# Designing a nanobody against a DUF6894 protein

The starting design was a nanobody that set all three of its binding loops, CDR1 to CDR3, against a DUF6894 domain-containing protein from Alphaproteobacteria. All structures and effects on binding described here were computed, not measured.

Target: MPRYFLDFSDAKGKIVDREGIDLADRSAARAEVNTTLSELARDLPPDEDRMMLVARVRDEAGGVLMIATLSLVVEWTT

Starting nanobody: EVQLVESGGGLVQPGGSLRLSCAASGFSISTYSMSWVRQAPGKGLEWIGRISLFGKEKYNPSLQSLVTISRDNSKNTLYLQMNSLRAEDTATYYCARRGPSSGALGYWGQGTTVTVSS

Predicted complex (target, then binder):
Amino acid sequence: MPRYFLDFSDAKGKIVDREGIDLADRSAARAEVNTTLSELARDLPPDEDRMMLVARVRDEAGGVLMIATLSLVVEWTT
Amino acid sequence: EVQLVESGGGLVQPGGSLRLSCAASGFSISTYSMSWVRQAPGKGLEWIGRISLFGKEKYNPSLQSLVTISRDNSKNTLYLQMNSLRAEDTATYYCARRGPSSGALGYWGQGTTVTVSS
Repeated sequence: MPRYFLDFSDAKGKIVDREGIDLADRSAARAEVNTTLSELARDLPPDEDRMMLVARVRDEAGGVLMIATLSLVVEWTT
Repeated sequence: EVQLVESGGGLVQPGGSLRLSCAASGFSISTYSMSWVRQAPGKGLEWIGRISLFGKEKYNPSLQSLVTISRDNSKNTLYLQMNSLRAEDTATYYCARRGPSSGALGYWGQGTTVTVSS
């Protein structure tokens, strides 16, 4: 099983995955990232007007295979 | 390959405190939300709380004044601090991480038993 390294960042900090996790393929790594970003989005304060979450998937060679960004921007018109 | 091993359980008097540990291997706890759950004898599972990968904590409202979840990423270890223990807190305590493909529940430790008794 290939090993992937899942890094995450938000406005306050970064997490660098040093251990990694064995996953079947790139599609599985994509799914892991999607699930984690969704969990983090559910933790946002209900009145948060701006947020940005970034995930990076790296392989064992250190190459970045994927960057995923989840963002919310709220603009009140009244 | 993914393993979670709880420890620190035992016999404690009512009103006492106890800190449980969960040693993780095969993944970094810094990249997952980590949870504690418990099961009293003959009862269903009760969710205690979780800590997100960025350190945000959420708790079962009925327990939030009694428990604190923390972690030490350098030791790959999750902690549960319990205070003011009562007989009803007697249970097996588990740490948990979600599974890679199924969503909500995936990896659990074998549990550590806490007995609160005079």

Numbering runs sequentially along each chain, not by an antibody scheme. In CDR2, binder L53 and F54 covered a hydrophobic patch formed by target F8 and I15 on the strands and target L40 on a helix. Along that helix, binder R50 formed a salt bridge with target D43, and binder R98 paired with target E32 and E39. CDR1 lay over target D17, E19 and I21.

Each variant was made from the incumbent, the best design up to that point, and compared with it. Edits always refer to the binder.

## CDR2 and the hydrophobic patch

The first variant combined F54L with G99N. F54 had rested against target F8, S9, D10, I15 and L40, while G99 in CDR3 only grazed target E32. The pair came out behind in the prediction and was dropped. The variant could not be placed reliably on the target, but leucine may have covered less of the patch than the ring did.

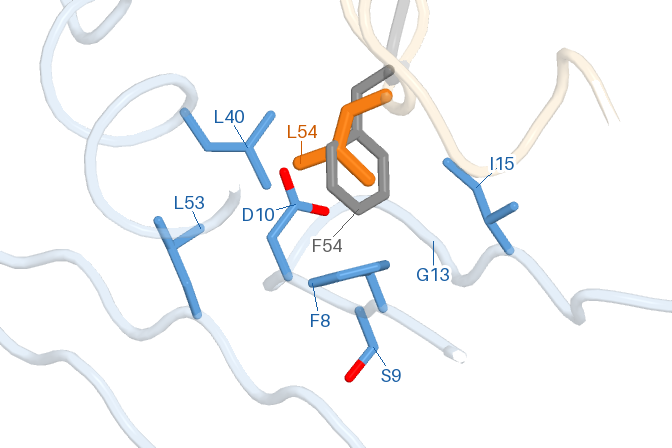
F54L near target F8, I15 and L40, with the old side chain gray, the new one orange and target residues blue. These views use one predicted model apiece and draw its polar contacts as dashes; the discussion ignores those that don't recur across predictions.

Next came Y32F, L53E and F54Y. Y32 in CDR1 had touched target I21 and hydrogen-bonded to target E32, and the other two residues had covered the patch. This variant was predicted to bind more weakly, and its position was uncertain. Burying a carboxylate among hydrophobic side chains is a plausible cost, although the other edits may have contributed.

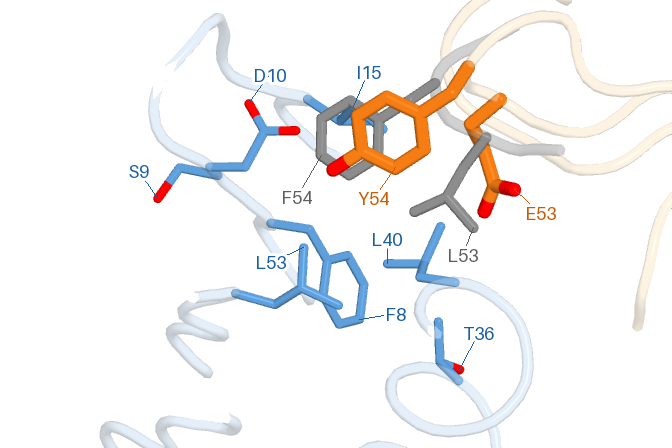
F54Y and L53E beside target F8, I15, T36 and L40.

S33Q in CDR1 and S52N in CDR2 lengthened two serines that had scarcely reached target E39 and D43, respectively. The variant came out ahead in the prediction and became the incumbent. N52 hydrogen-bonded to target D43 and leaned on target L40, while binder K56 lost its hold on that aspartate. Q33 still made little contact, so the longer reach of N52 is the likelier explanation, though neither edit was tried alone.

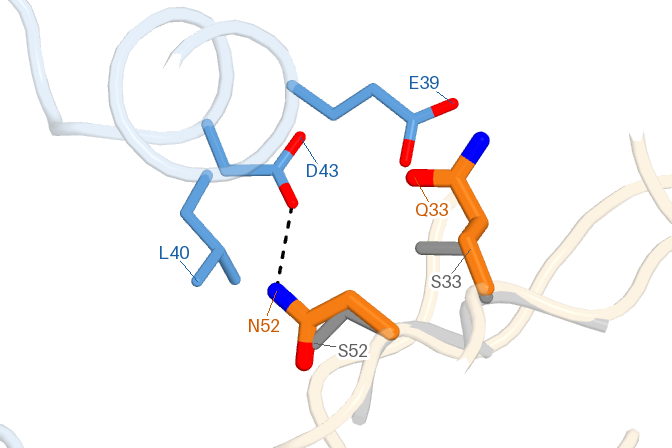
S52N and S33Q with target E39, L40 and D43.

L53Y, F54M and G99Y changed both residues on the patch and put a ring on the glycine near target E32. Together they were predicted to diminish binding greatly. No dependable arrangement of the complex emerged, so crowding by either tyrosine remains only a possibility.

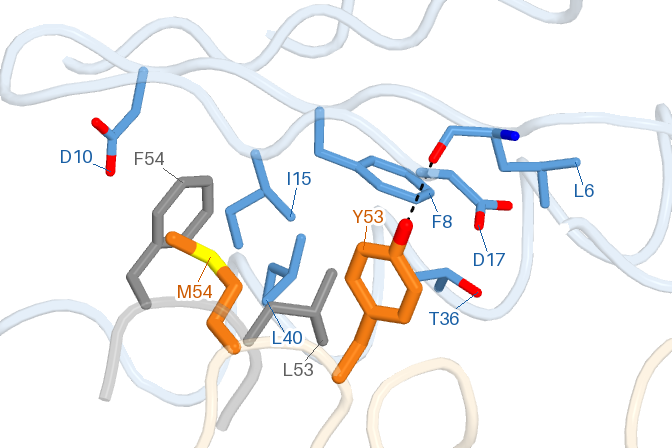
F54M and L53Y among target F8, I15, T36 and L40.

F27S and L53S put serine in place of two hydrophobic residues. In the incumbent, F27 of CDR1 lay against target I21, and binder L53 against target F8, I15, T36 and L40. The variant fell far behind in the prediction and had no well-defined placement. A small polar side chain probably could not replace the nonpolar surface lost at one or both sites.

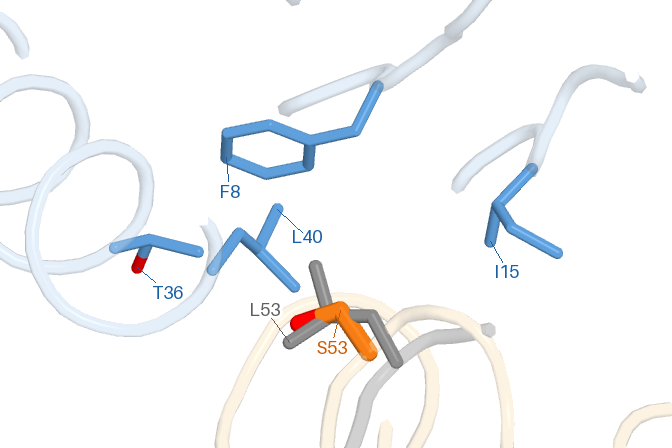
L53S facing target F8, I15, T36 and L40.

F27N and F54K exchanged the ring beside target I21 for an amide and the ring on the patch for a charged chain. Much weaker binding was predicted, with no trustworthy geometry. Lysine might in principle pair with target D10, but any such benefit apparently did not offset the removal of both rings.

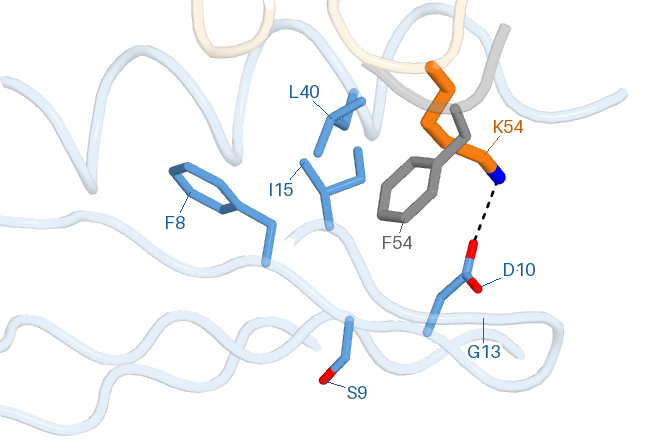
F54K near target F8, D10, I15 and L40.

L53I moved a branch in the side chain on the patch, and S101G trimmed a CDR3 residue whose backbone hydrogen-bonded to target E32. The pair was predicted to boost binding and was carried forward. I53 kept target F8, I15 and L40 but left target T36, G101 preserved the backbone bond, and binder Q33 settled against target E39. Isoleucine may have fitted better, or glycine may have eased the loop's turn.

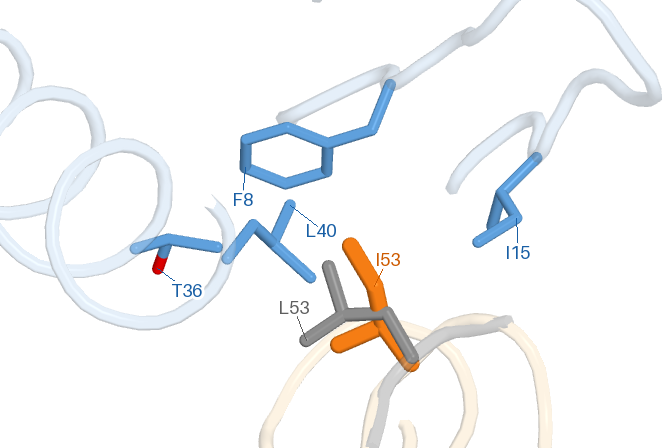
L53I against target F8, I15, T36 and L40.

## CDR1 and its neighbouring loops

T31V replaced a hydroxyl with a methyl on a CDR1 residue that then touched target D17. It came with G106A, at a CDR3 position with no lasting target contact. Predicted to bind more tightly, this variant became the incumbent. V31 retained target D17 and also reached target F8, suggesting that it extended the hydrophobic contact. A106 stayed off the target, though an indirect effect cannot be excluded.

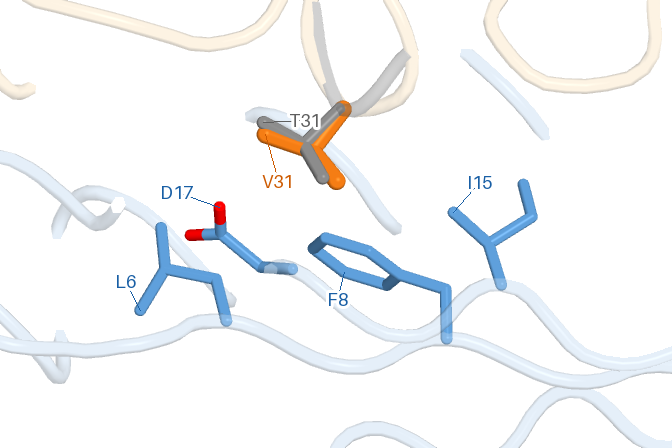
T31V beside target L6, F8, I15 and D17.

Q33H altered the residue lying on target E39, and F54Y added a hydroxyl to the ring on the patch. The prediction put this variant far behind. H33 kept target E39 and gained target L40, but Y54 lost target F8 and S9. The hydroxyl may have kept the ring from seating properly, although histidine could share the blame.

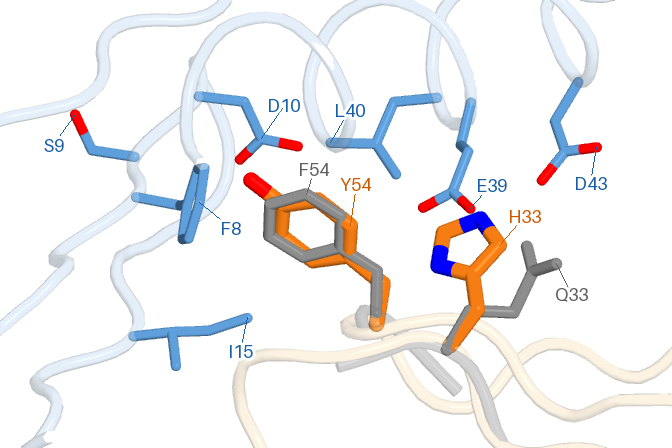
F54Y and Q33H with target F8, S9, D10, E39 and L40.

I53M changed a patch residue, while R98Y replaced the CDR3 arginine that bridged target E32 and E39, touched target T35 and hydrogen-bonded to target T36. The variant was predicted to bind more weakly. M53 kept the same partners, but Y98 found no stable ones and the nanobody shifted, bringing binder R97 into a salt bridge with target E19. Loss of the charged anchor on the helix was the likely cause.

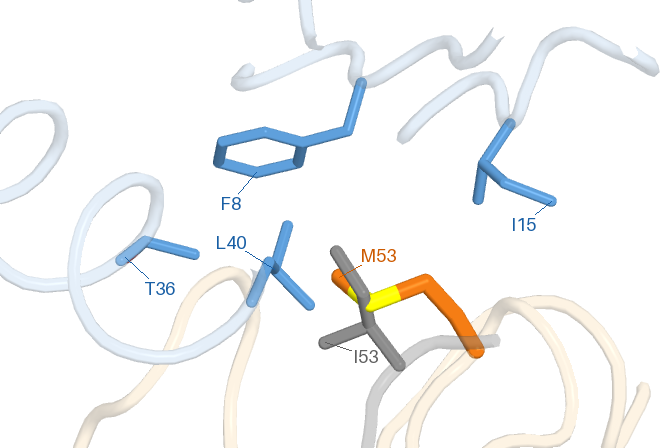
I53M next to target F8, I15, T36 and L40.

V31T, Y32I and G99D were tried together. V31 had touched target F8 and D17, Y32 had hydrogen-bonded to target E32, and G99 had brushed the same glutamate. This combination came out behind in the prediction. T31 lost target F8, I32 could not make the hydrogen bond, and D99 had no steady partner. Those losses, or an added acid near an acidic helix, may have outweighed binder P100's new contacts with target L23 and E32.

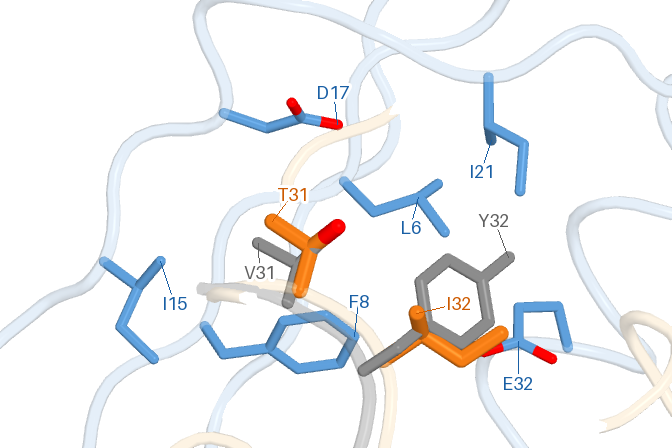
V31T and Y32I near target F8, D17, I21 and E32.

F27K changed a residue whose backbone at this stage bonded to target E19, and I53Y enlarged the side chain on target F8, I15 and L40. Predicted binding diminished sharply, and the model gave no clear placement. Both variants with tyrosine at binder position 53 had thus fared badly, hinting that the site was too tight for a ring.

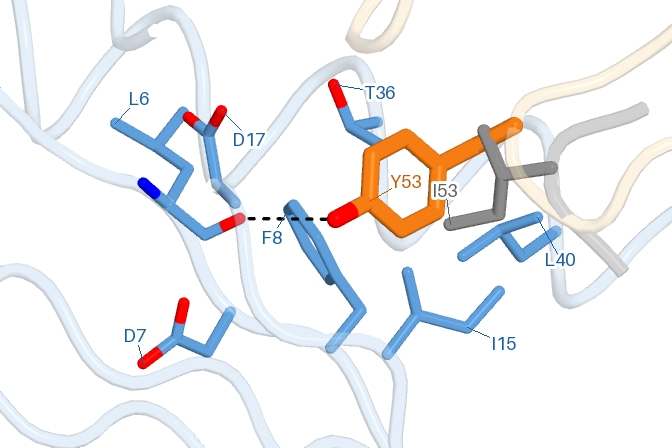
I53Y among target F8, I15, T36 and L40.

V31T, N52S and I53L restored three starting residues. V31 had reached target F8 and D17, N52 had held target D43 and L40, and I53 had sat on the patch. The reversion was predicted to bind more weakly. T31 lost target F8 and S52 hardly reached target D43, although binder L53 regained target T36 and binder K56 bonded to the backbone of target D43. The result supported V31, N52 and I53 as a group without separating them.

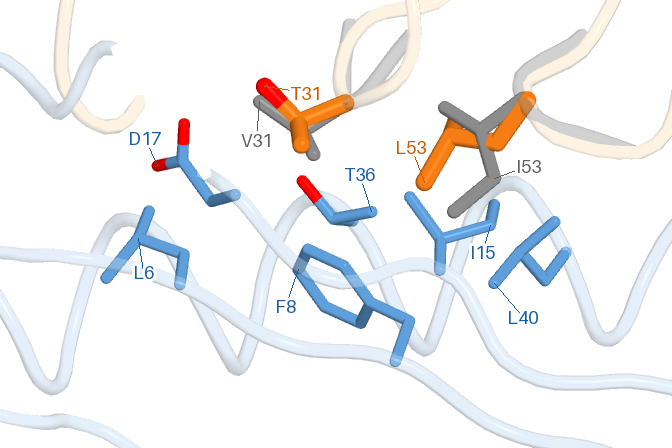
I53L and V31T with target F8, I15, D17, T36 and L40.

## The acidic helix and the adjoining patch

R98W and P100W placed tryptophans in CDR3, replacing the arginine between target E32 and E39 and a proline that skimmed target E32. The variant came out far behind in the prediction. Its contacts could not be read with confidence, but tryptophan cannot form salt bridges, and the added bulk may also have distorted the loop.

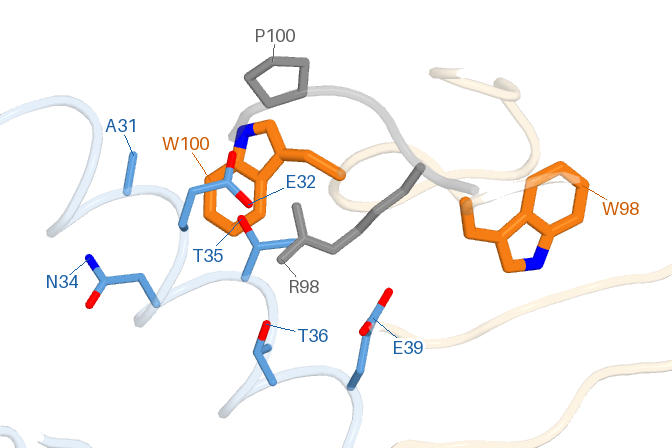
R98W and P100W, laid onto the earlier design's pose, near target E32, T35, T36 and E39.

R50Y replaced the CDR2 arginine paired with target D43, and F54P replaced the ring on the patch. These edits were predicted to weaken binding greatly and left the binding orientation unresolved. The loss of charge, the loss of aromatic surface and proline's constraint on the backbone could each have played a part.

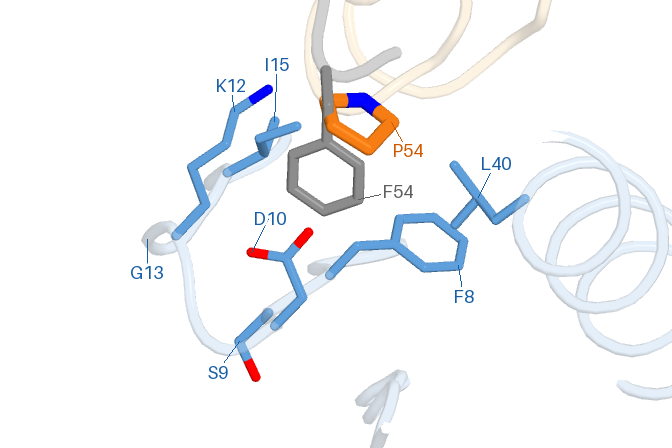
F54P beside target F8, S9, D10, I15 and L40.

F54R and S102K introduced positive charges, one on the patch and one at a CDR3 serine in faint contact with target T35. The prediction placed the variant behind the incumbent. R54 formed a salt bridge with target D10 and lay along target K12, I15 and L40, but gave up target F8 and S9. K102 remained peripheral. The new ion pair seemingly did not repay the loss of the ring.

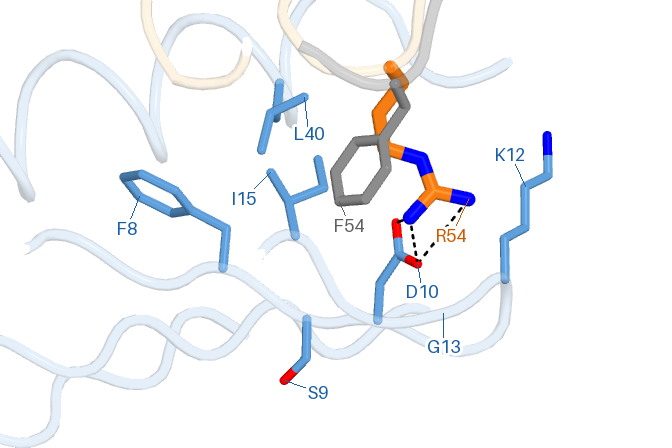
F54R with target F8, D10, K12, I15 and L40.

R50N, N52Y and I53W reworked CDR2, where R50 and N52 had both held target D43 and I53 had covered the patch. The variant was predicted to bind far more weakly, and no reliable complex was obtained. It plausibly suffered from both the removal of the aspartate's partners and the crowding of adjacent large rings.

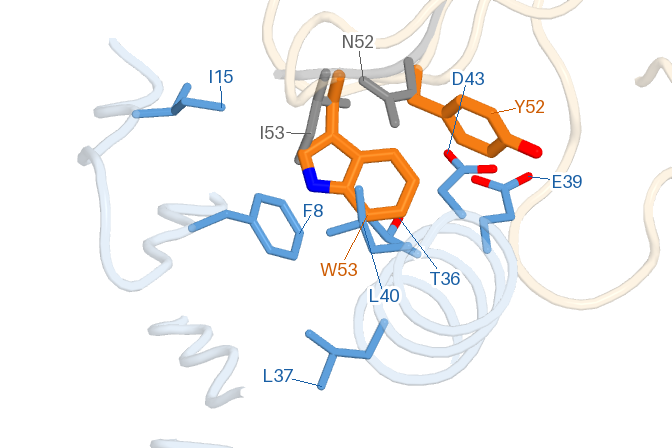
I53W and N52Y, laid onto the earlier design's pose, near target F8, I15, L40 and D43.

## CDR3 and the rim of the interface

G99V and S102A changed residues that had only light contact with target E32 and T35, respectively. This variant landed far behind in the prediction. Neither new side chain engaged the target, and binder G101 lost its backbone hydrogen bond to target E32, although some packing was gained elsewhere. Branched valine may have forced the loop out of a shape that a smaller residue allowed.

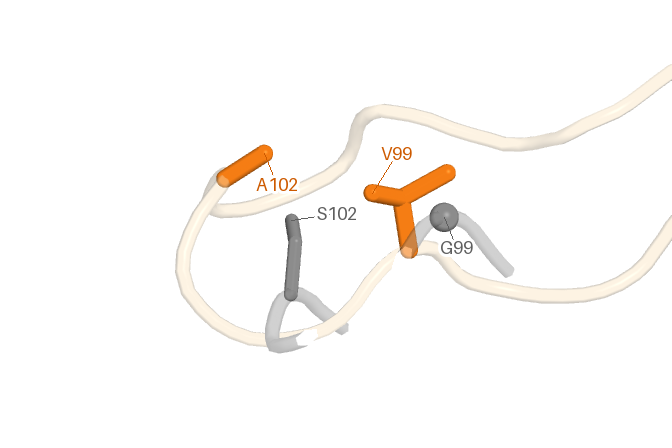
G99V and S102A, with no target residue close enough to be drawn.

Y32I, G99S and A104E changed the tyrosine bonded to target E32, the glycine near that same glutamate, and a CDR3 alanine with no persistent target contact. The variant came out ahead in the prediction, and all three edits were kept. I32 only brushed target I21 and E32, and neither S99 nor E104 held the target. Binder I53 gained target T36 and binder P100 gained target L23, while binder V31 lost target F8 and binder R98 lost its bond to the backbone of target E32. These exchanges do not clearly explain the gain, and Y32I had also appeared in a variant that fell behind.

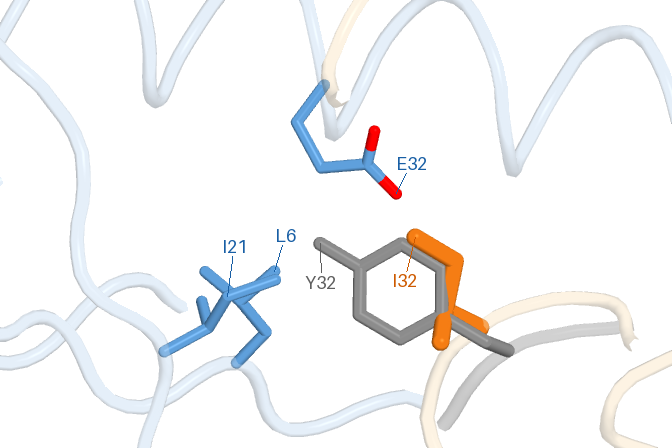
Y32I near target L6, I21 and E32.

## What this target wants from a binder

That variant was the best overall and was predicted to bind far more tightly than the starting design. It carried T31V, Y32I, S33Q, S52N, L53I, G99S, S101G, A104E and G106A.

Final nanobody: EVQLVESGGGLVQPGGSLRLSCAASGFSISVIQMSWVRQAPGKGLEWIGRINIFGKEKYNPSLQSLVTISRDNSKNTLYLQMNSLRAEDTATYYCARRSPGSGELAYWGQGTTVTVSS

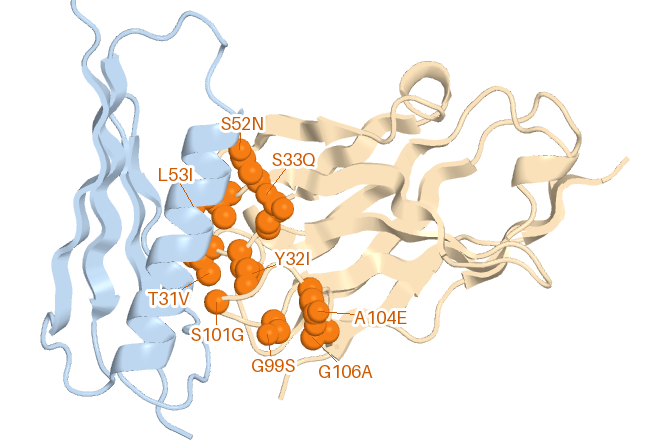
The whole final complex, with the target pale blue, the binder pale orange and side chains that differ from the start as orange spheres.

Because edits always came in groups, preferences at single positions are inferences. On the patch of target F8, I15 and L40, the predictions favored a branched aliphatic residue at binder position 53, with isoleucine in the best design, and phenylalanine at 54. Every variant that replaced F54 fell behind, as did those with an aromatic, polar or charged residue at 53.

Along the acidic helix, the predictions favored keeping binder R98 between target E32 and E39, and binder R50 with N52 at target D43. Binder Q33 on target E39 and binder V31 on target D17 belonged to improving variants and lined the edges of the site.

In CDR3, the predictions favored a small, uncharged residue at binder position 99, glycine or serine, and a loop shape that let the backbone of residue 101 bond to target E32. They argued against adding bulk there, giving up either arginine, or placing charge on the hydrophobic patch, even where a new salt bridge could form.